The target is a BPM/SPOP BACK domain-containing protein from Poales.

Target sequence: MDDGEEAAAVMAQYLLVAADRYGMERLKKVCEDVLFRHVVVATAATSLALAEQHDCPELKDAILRFVTSPARLKAVMASDGYEHLITSFPSIATEILAMLAAQLST

Starting nanobody, numbered sequentially along the chain: QVQLQESGGGLVQAGGSLRLSCAASGTIFSISVMGWYRQAPGKERELVAGIFSNGVIVYADSVKSRFTISRDNAKNTVYLQMNSLKPEDTAVYYCAALVLDDGVSLYWGQGTQVTVSS

Predicted structure:
């Protein structure tokens, strides 16, 4: 749907990994900002995994709110990165379930 | 529509054990996650443990290593084995099912009281 948004997010994902690996903190912050501004369903699970793996707590919180939205959750759970996210990052799976109880309580 | 029936609560001494059960019925193929939450008086409901349809299991830090969640797919039932119980585990325990149908719904059981005396 948003091919430009997806392309920007994927490029920023690769650059985030490189920036963190080589200690390029200013570039890392730029990549975090790009990922924050261009989050879409197709890339959200992967960006969340990278935010946890590369210690990006503000980005992590923003993507958590995006993926736990009732309107988006079904589509995110069907996305390519979702199974890897919950399998490899059980702490994030725990946070998702905790946030859903707060958001969906009735 | 999903219906959840909990059982197994009660009063137990600190250090003791209880096993909770939650049977699911209805449109059970729509269930993505089943799990347990708990709520102590005056506190917010908090996650205890969950099991995803692909078999991934998660626990809250406060219960890790003491509680074990498991699933019997033939009976559409999840269990919570609670060992080494502490007074701070005292709460109403709720079974929950996350259902993905036309949208996202979280279904709750009626709750079962667990009381741990010192």
């Amino acid at each position: 749907m948003d091919d430009g948004e997806e392309a920007a997010a994927v490029m920023a994902q690769y650059l985030l990994v490189a920036a963190d690996r080589y200690g390029m903190e200013r570039l890392k912050k730029v990549c975090e900002d790009v990922l924050f501004r261009h989050v879409v369903v197709a890339t959200a699970a992967t960006s969340l995994a990278l935010a946890e793996q590369h210690d990006c707590p503000e980005l992590k919180d923003a993507i958590l709110r995006f993926v736990t939205s009732p309107a988006r959750l079904k589509a995110v759970m069907a996305s390519d990165g979702y199974e890897h996210l919950i399998t490899s990052f059980p702490s994030i799976a725990t946070e998702i379930l905790a946030m859903l109880a707060a958001q969906l309580s009735t | 529509q999903v219906q959840l029936q909990e059982s197994g609560g009660g009063l137990v001494q600190a250090g003791g054990s209880l096993r909770l059960s939650c049977a699911a019925s209805g449109t059970i193929f729509s269930i993505s996650v089943m799990g347990w939450y708990r709520q102590a008086p005056g506190k917010e409901r908090e996650l205890v443990a969950g099991i995803f349809s692909n078999g991934v299991i998660v626990y809250a830090d406060s219960v890790k290593s003491r509680f074990t969640i498991s699933r019997d797919n033939a009976k559409n039932t999840v269990y919570l084995q609670m060992n080494s119980l502490k007074p701070e585990d005292t709460a109403v325990y709720y079974c929950a099912a996350l259902v993905l149908d036309d949208g996202v719904s979280l279904y709750w059981g009626q709750g079962t009281q667990v009381t741990v005396s010192s």

Every structure and outcome here is computed, and no binding was measured.

Q: Which way does predicted binding move with leucine in place of the binder's Gly50 and aspartate in place of its Leu100?

A: Sharply downward, so the starting design remains the reference. Gly50, in CDR2, only grazes target Leu97, while Leu100, in CDR3, rests against target Met77. The variant has no reliable pose. Crowding at 50 or a charge beside greasy methionine could each be responsible.

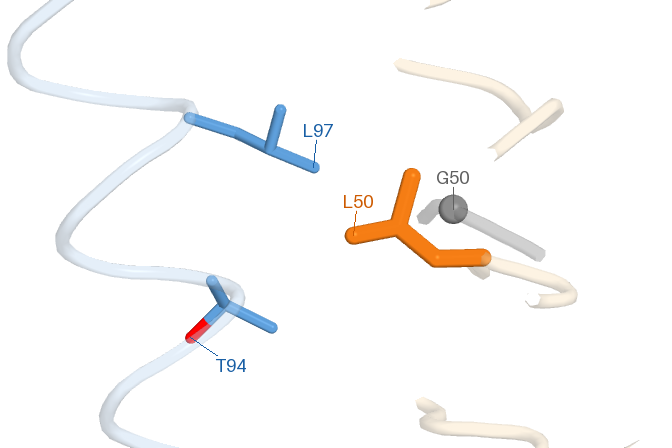
Leucine in place of Gly50 near target Thr94 and Leu97, with the old side chain gray, the new one orange and target residues blue. Throughout, dashed lines are the polar contacts of just the one model drawn; the text goes by what most predictions agree on, which may be fewer bonds.

Q: Should I expect asparagine in place of CDR3's Asp101 to change binding?

A: No, predicted binding is about the same, and the reference stands. Both residues hydrogen-bond to target Lys74 through their backbone, which may explain why the charge is dispensable here. Framework Leu47 also picks up target Ala98.

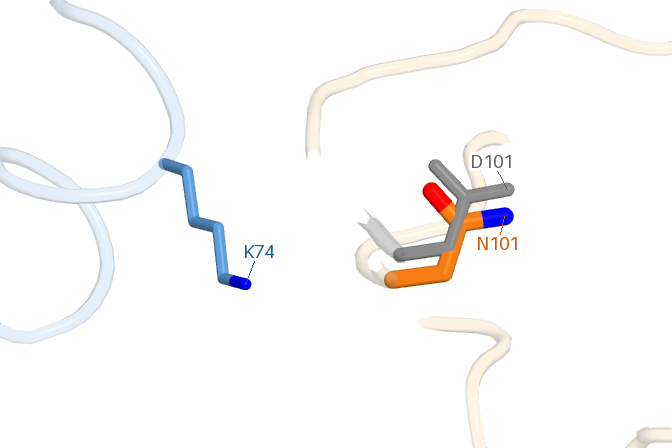
Asparagine in place of Asp101, with target Lys74.

Q: Does arginine in place of CDR1's Ser32 give less affinity than the reference, or more?

A: More, in the prediction, and this variant becomes the reference. Serine hardly reaches target Met77, whereas arginine packs against it, probably using the hydrocarbon stretch of its long side chain. Binder Leu47 again meets target Ala98, though that brought no evident benefit in the previous trial.

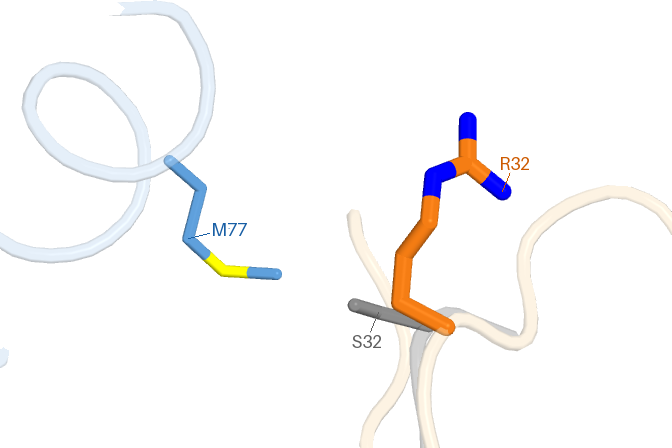
Arginine in place of Ser32, with target Met77.

Q: Would skipping threonine in place of CDR3's Asp102 mean missing a better binder?

A: No, predicted binding declines, and it is dropped. Either residue only brushes target Lys74, so the contacts do not explain the loss. A longer-range attraction between aspartate and lysine is one possibility.

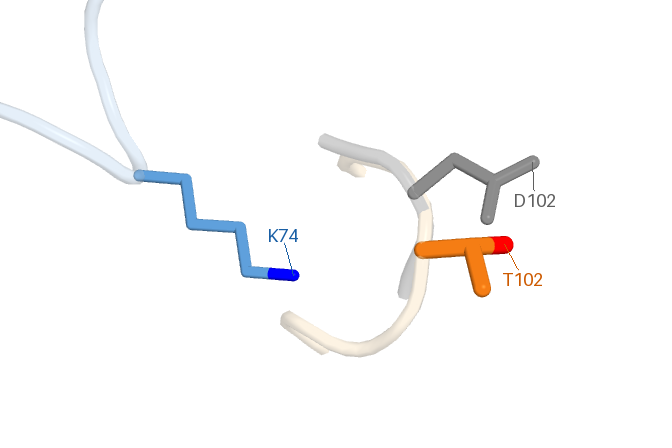
Threonine in place of Asp102, with target Lys74.

Q: In which direction does tyrosine in place of CDR2's Val58 take binding?

A: Far downward in the model, so valine stays. It nestles against target Pro90, Ala93 and Thr94, while the tyrosine variant cannot be placed with confidence. The ring is probably too large for this spot.

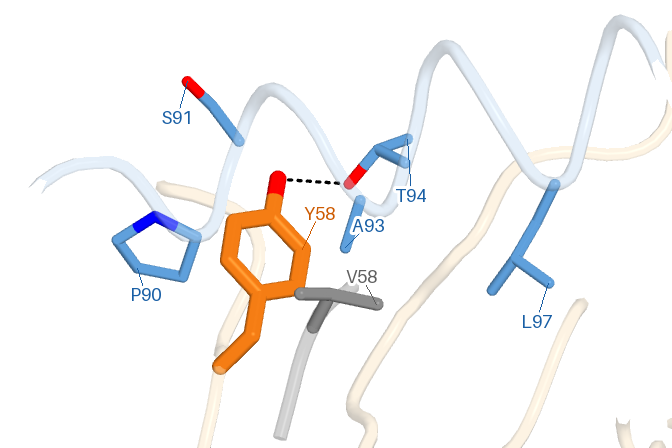
Tyrosine in place of Val58, with target Pro90, Ala93 and Thr94.

Q: Is binding left intact by isoleucine in place of the binder's Val33 together with leucine in place of its Gly103?

A: No, it is predicted to worsen, and neither is kept. In CDR1, isoleucine lies against target Leu97 just as valine does. In CDR3, glycine's faint touch on target Lys74 disappears, and binder Leu98 loses target Met77. The loop may need glycine's flexibility, but the two substitutions cannot be separated.

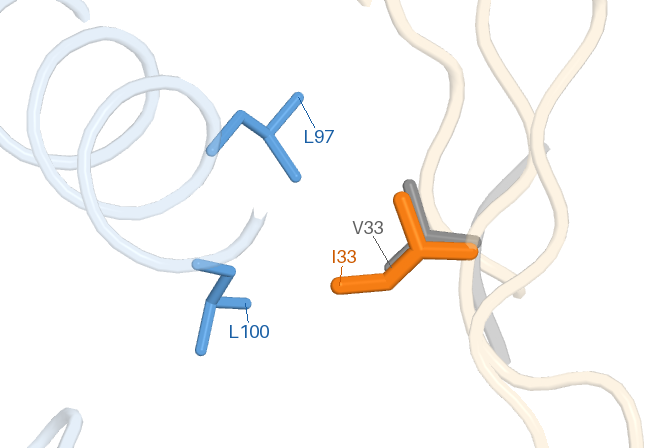
Isoleucine in place of Val33, with target Leu97 and Leu100.

Q: How much affinity does the binder retain with leucine in place of CDR2's Phe52?

A: Much less, by prediction, so the reference is unchanged. Phenylalanine spans target Ile86, Ala93 and Leu97, and with leucine no dependable pose emerges. This hydrophobic patch seems to need the ring's broad face.

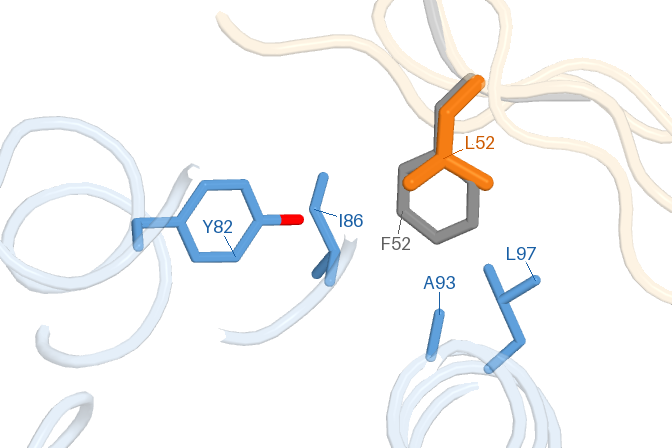
Leucine in place of Phe52, with target Ile86, Ala93 and Leu97.

Q: If I passed over tyrosine in place of CDR3's Val104, would I miss a better binder?

A: No, computed binding falls steeply, and valine is retained. Valine packs against target Leu73 and Lys74. Tyrosine lies against target Pro70, Leu73 and Leu100, and hydrogen-bonds to target Gln103 and the backbone of target Thr68. However, framework Trp108 loses target Ala101, suggesting that the ring makes its contacts by displacing another part of the binder.

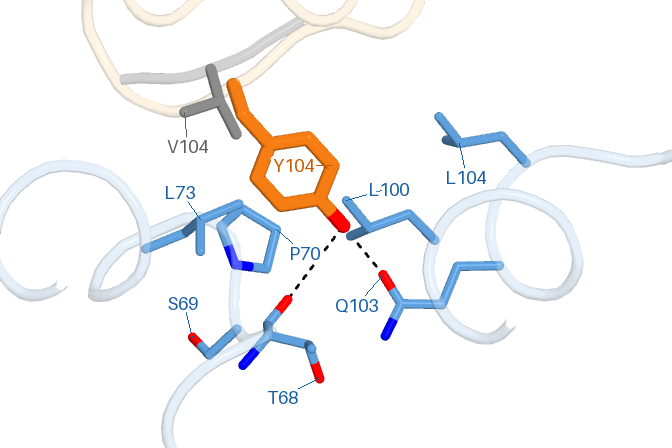
Tyrosine in place of Val104, with target Thr68, Pro70, Leu73, Leu100 and Gln103.

Q: Where does binding go with asparagine in place of Asp101, now that the binder carries Arg32?

A: Downward in the prediction, so aspartate stays. The backbone hydrogen bond to target Lys74 persists, leaving the decline unexplained. A substitution that looks neutral on one reference need not be so on another.

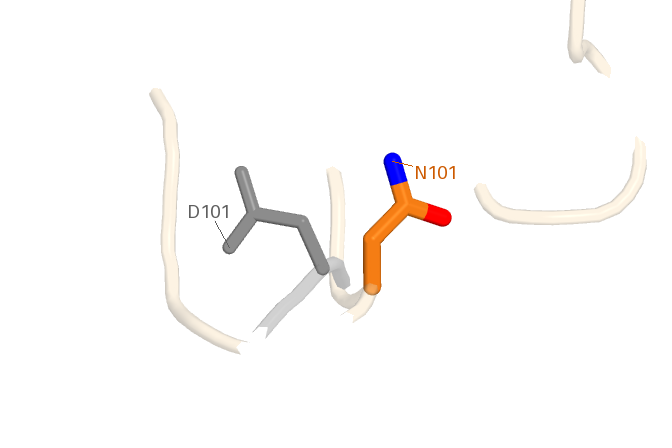
Asparagine in place of Asp101, with no target residue close enough to be drawn.

Q: Should I expect a change from alanine in place of the binder's Val58 plus serine in place of its Tyr107?

A: Yes, a predicted change for the better, and the pair enters the reference. Alanine keeps target Thr94 but gives up Pro90 and Ala93, while neither residue at 107 steadily touches the target. In CDR3, Leu98 gains target Leu73 and Leu106 gains target Leu100, though Val104 loses target Lys74. The binder may settle more snugly, but neither substitution can be credited alone.

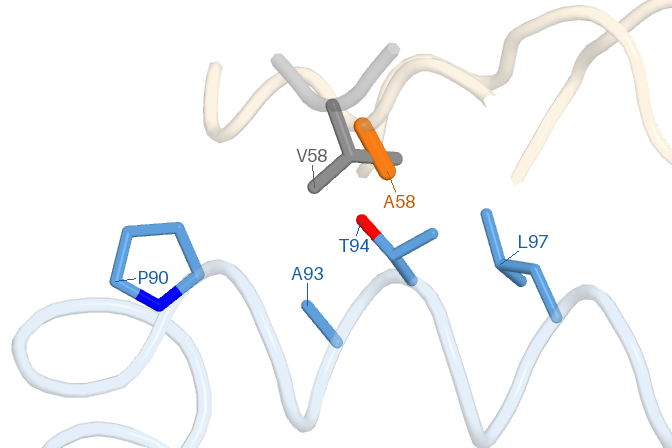
Alanine in place of Val58, with target Pro90, Ala93 and Thr94.

Q: Does phenylalanine in place of the binder's Ala58 lower affinity or raise it?

A: It lowers predicted affinity greatly and is discarded. Alanine sits against target Thr94, whereas the phenylalanine variant finds no convincing pose. Since tyrosine fares similarly, ring size is a likelier problem than tyrosine's hydroxyl.

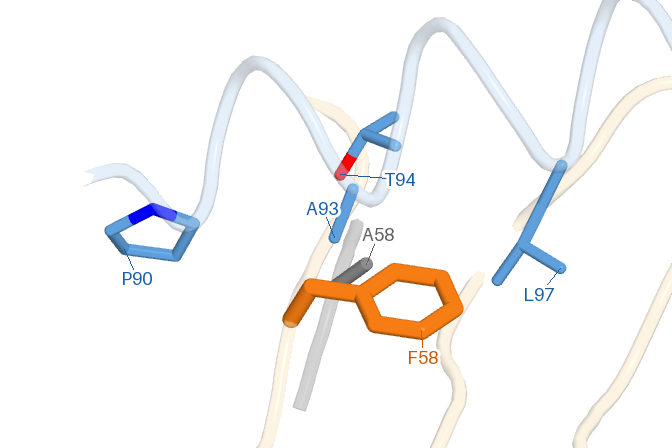
Phenylalanine in place of Ala58, with target Pro90, Ala93 and Thr94.

Q: Would leaving out valine in place of CDR3's Leu106 cost me a better binder?

A: No, modelled binding is far weaker, so leucine stays. Leucine bridges target Leu100 and Leu104, but valine reaches only the latter. Binder Val104 loses target Leu104 and binder Trp108 loses target Ala101, although binder Ala58 gains target Ala93. The shorter side chain appears to loosen the packing around it.

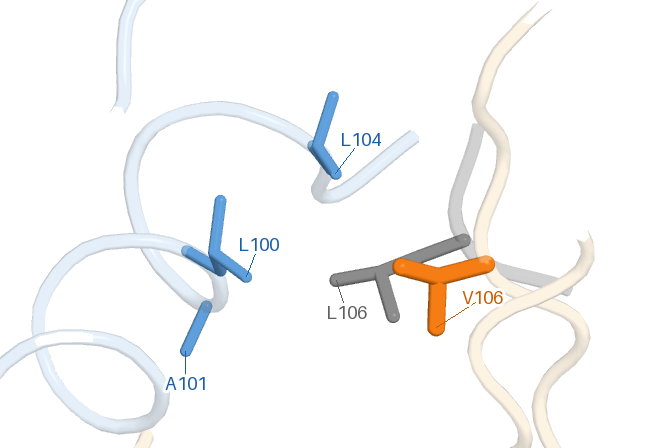
Valine in place of Leu106, with target Leu100, Ala101 and Leu104.

Q: Which way does binding shift with aspartate in place of the binder's Asn54 and alanine in place of its Gly103?

A: Steeply downward in the model, with no trustworthy pose, and both are dropped. Asn54, in CDR2, packs against and hydrogen-bonds to target Glu83, which would be expected to repel aspartate. Gly103 only skims target Lys74, but replacing it could strain the loop, so the cause is uncertain.

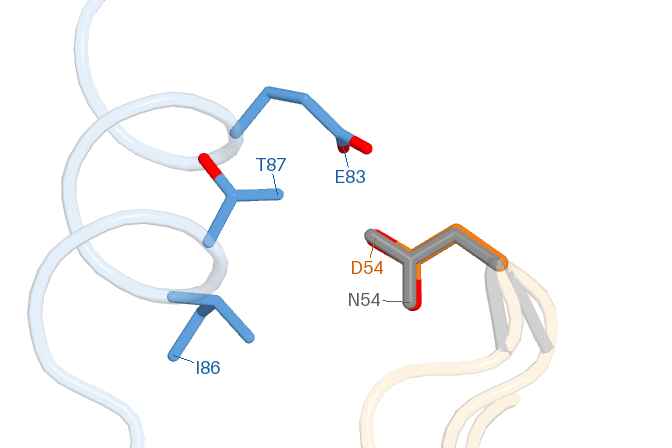
Aspartate in place of Asn54, with target Glu83, Ile86 and Thr87.

Q: Will isoleucine in place of the binder's Gly50 alter binding or leave it intact?

A: It is predicted to make binding much worse, so glycine remains. Its light touch on target Leu97 gives way to a complex that cannot be confidently modelled. This lone substitution suggests there is little room at 50, consistent with the earlier trial involving leucine.

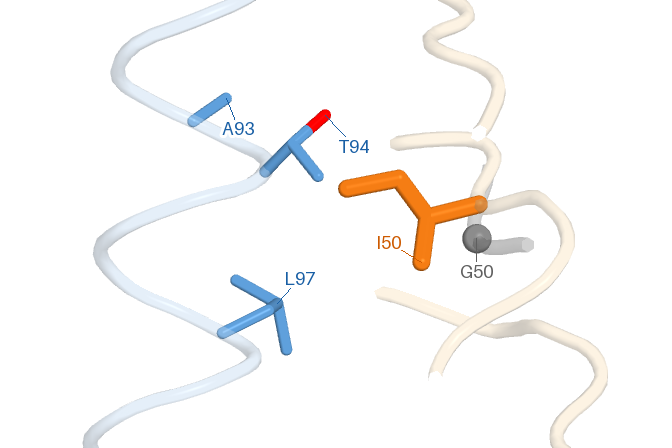
Isoleucine in place of Gly50, with target Ala93, Thr94 and Leu97.

Q: Does the binder hold as much affinity with isoleucine in place of its Leu106?

A: No, it is predicted to hold less, and the reference stands. Both isomers pack against target Leu100 and Leu104, so the contacts do not tell them apart. Branching next to the backbone, shared with valine, may fit less well.

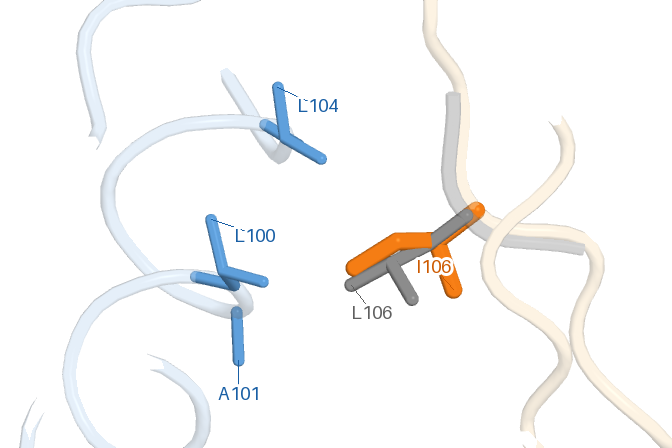
Isoleucine in place of Leu106, with target Leu100, Ala101 and Leu104.

Q: Would I overlook a better binder by omitting threonine in place of CDR3's Ser105?

A: No, predicted binding is about equal, and serine stays. It scarcely meets target Leu104, and threonine makes no lasting contact, so little seems to be at stake.

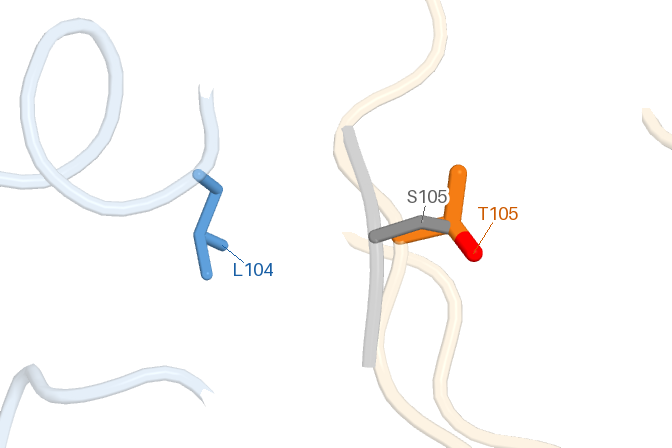
Threonine in place of Ser105, with target Leu104.

Q: How does binding move with asparagine in place of the binder's Asp102 and lysine in place of its Leu106?

A: Far downward, as computed, and neither is adopted. Position 102 still only grazes target Lys74. Lysine keeps target Leu104 but trades packing on target Leu100 for a hydrogen bond to its backbone. Binder Leu98 also loses target Leu100, and binder Trp108 loses target Ala101. A charge probably suits this greasy surface poorly, though the change at 102 may contribute.

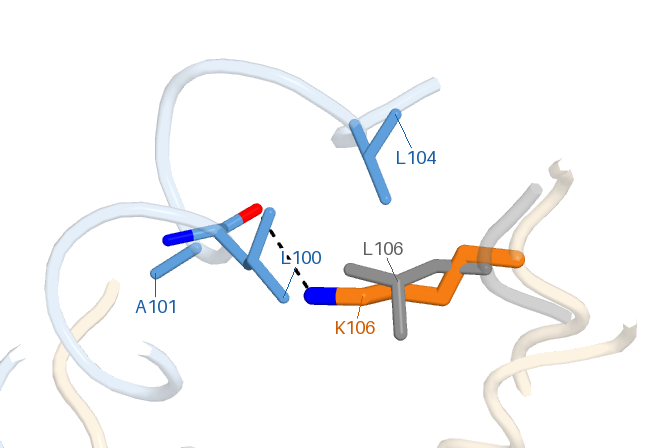
Lysine in place of Leu106, with target Leu100, Ala101 and Leu104.

Q: What should I expect from isoleucine in place of the binder's Leu98 with asparagine in place of its Leu106?

A: Much weaker predicted binding, so the reference holds. Isoleucine keeps target Met77 and Leu100 but loses Leu73. Asparagine keeps target Leu104 and hydrogen-bonds to target Lys74, but gives up target Leu100. Binder Val104 and Trp108 lose target Leu104 and Ala101, respectively. The new polar contact apparently cannot repay the lost packing, whichever substitution matters more.

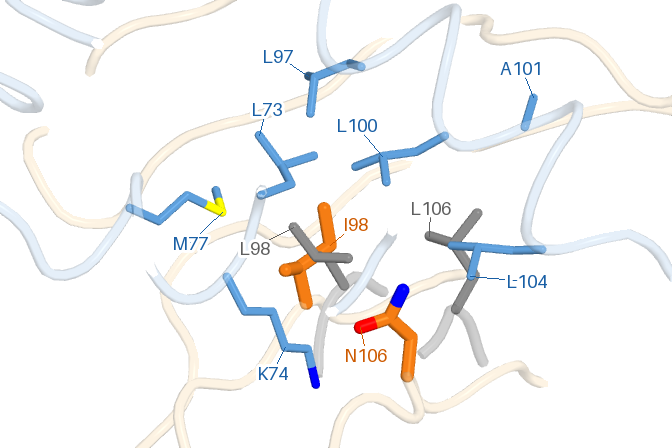
Isoleucine in place of Leu98 and asparagine in place of Leu106, with target Leu73, Lys74, Met77, Leu100 and Leu104.

The best design carries Arg32, Ala58 and Ser107, has a confidently modelled interface, and is predicted to bind far better than the start.

Final sequence: QVQLQESGGGLVQAGGSLRLSCAASGTIFSIRVMGWYRQAPGKERELVAGIFSNGVIAYADSVKSRFTISRDNAKNTVYLQMNSLKPEDTAVYYCAALVLDDGVSLSWGQGTQVTVSS

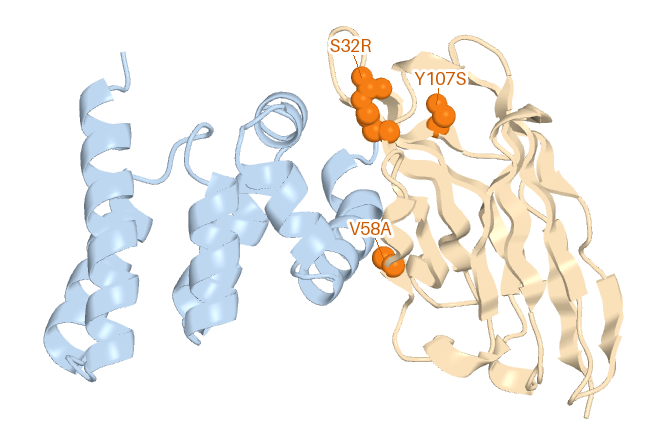
The final complex, with the target pale blue, the binder pale orange and side chains that differ from the start as orange spheres.

The predictions favor close hydrophobic packing on this target's helices. On the binder, that means an aromatic ring at 52 over target Ile86, Ala93 and Leu97, leucine at 106 across target Leu100 and Leu104, and compact valine at 104. Binder Leu98 and Leu100, joined by the long Arg32, cover target Met77. Framework Tyr37, Leu47 and Trp108 line the target helix from Thr94 to Ala101, with Tyr37 hydrogen-bonding to the backbone of target Leu97. Among polar residues, the predictions support keeping binder Asn54 opposite target Glu83, and Asp101 and Asp102 near target Lys74.

They disfavor bulk at binder position 50, rings at 58 or 104, and shorter, differently branched or polar residues at 106. Replacing Gly103 also looks risky, though it is never tested alone. New hydrogen bonds deserve caution when they cost packing, since every variant in which binder Trp108 is seen to leave target Ala101 is predicted to bind far worse.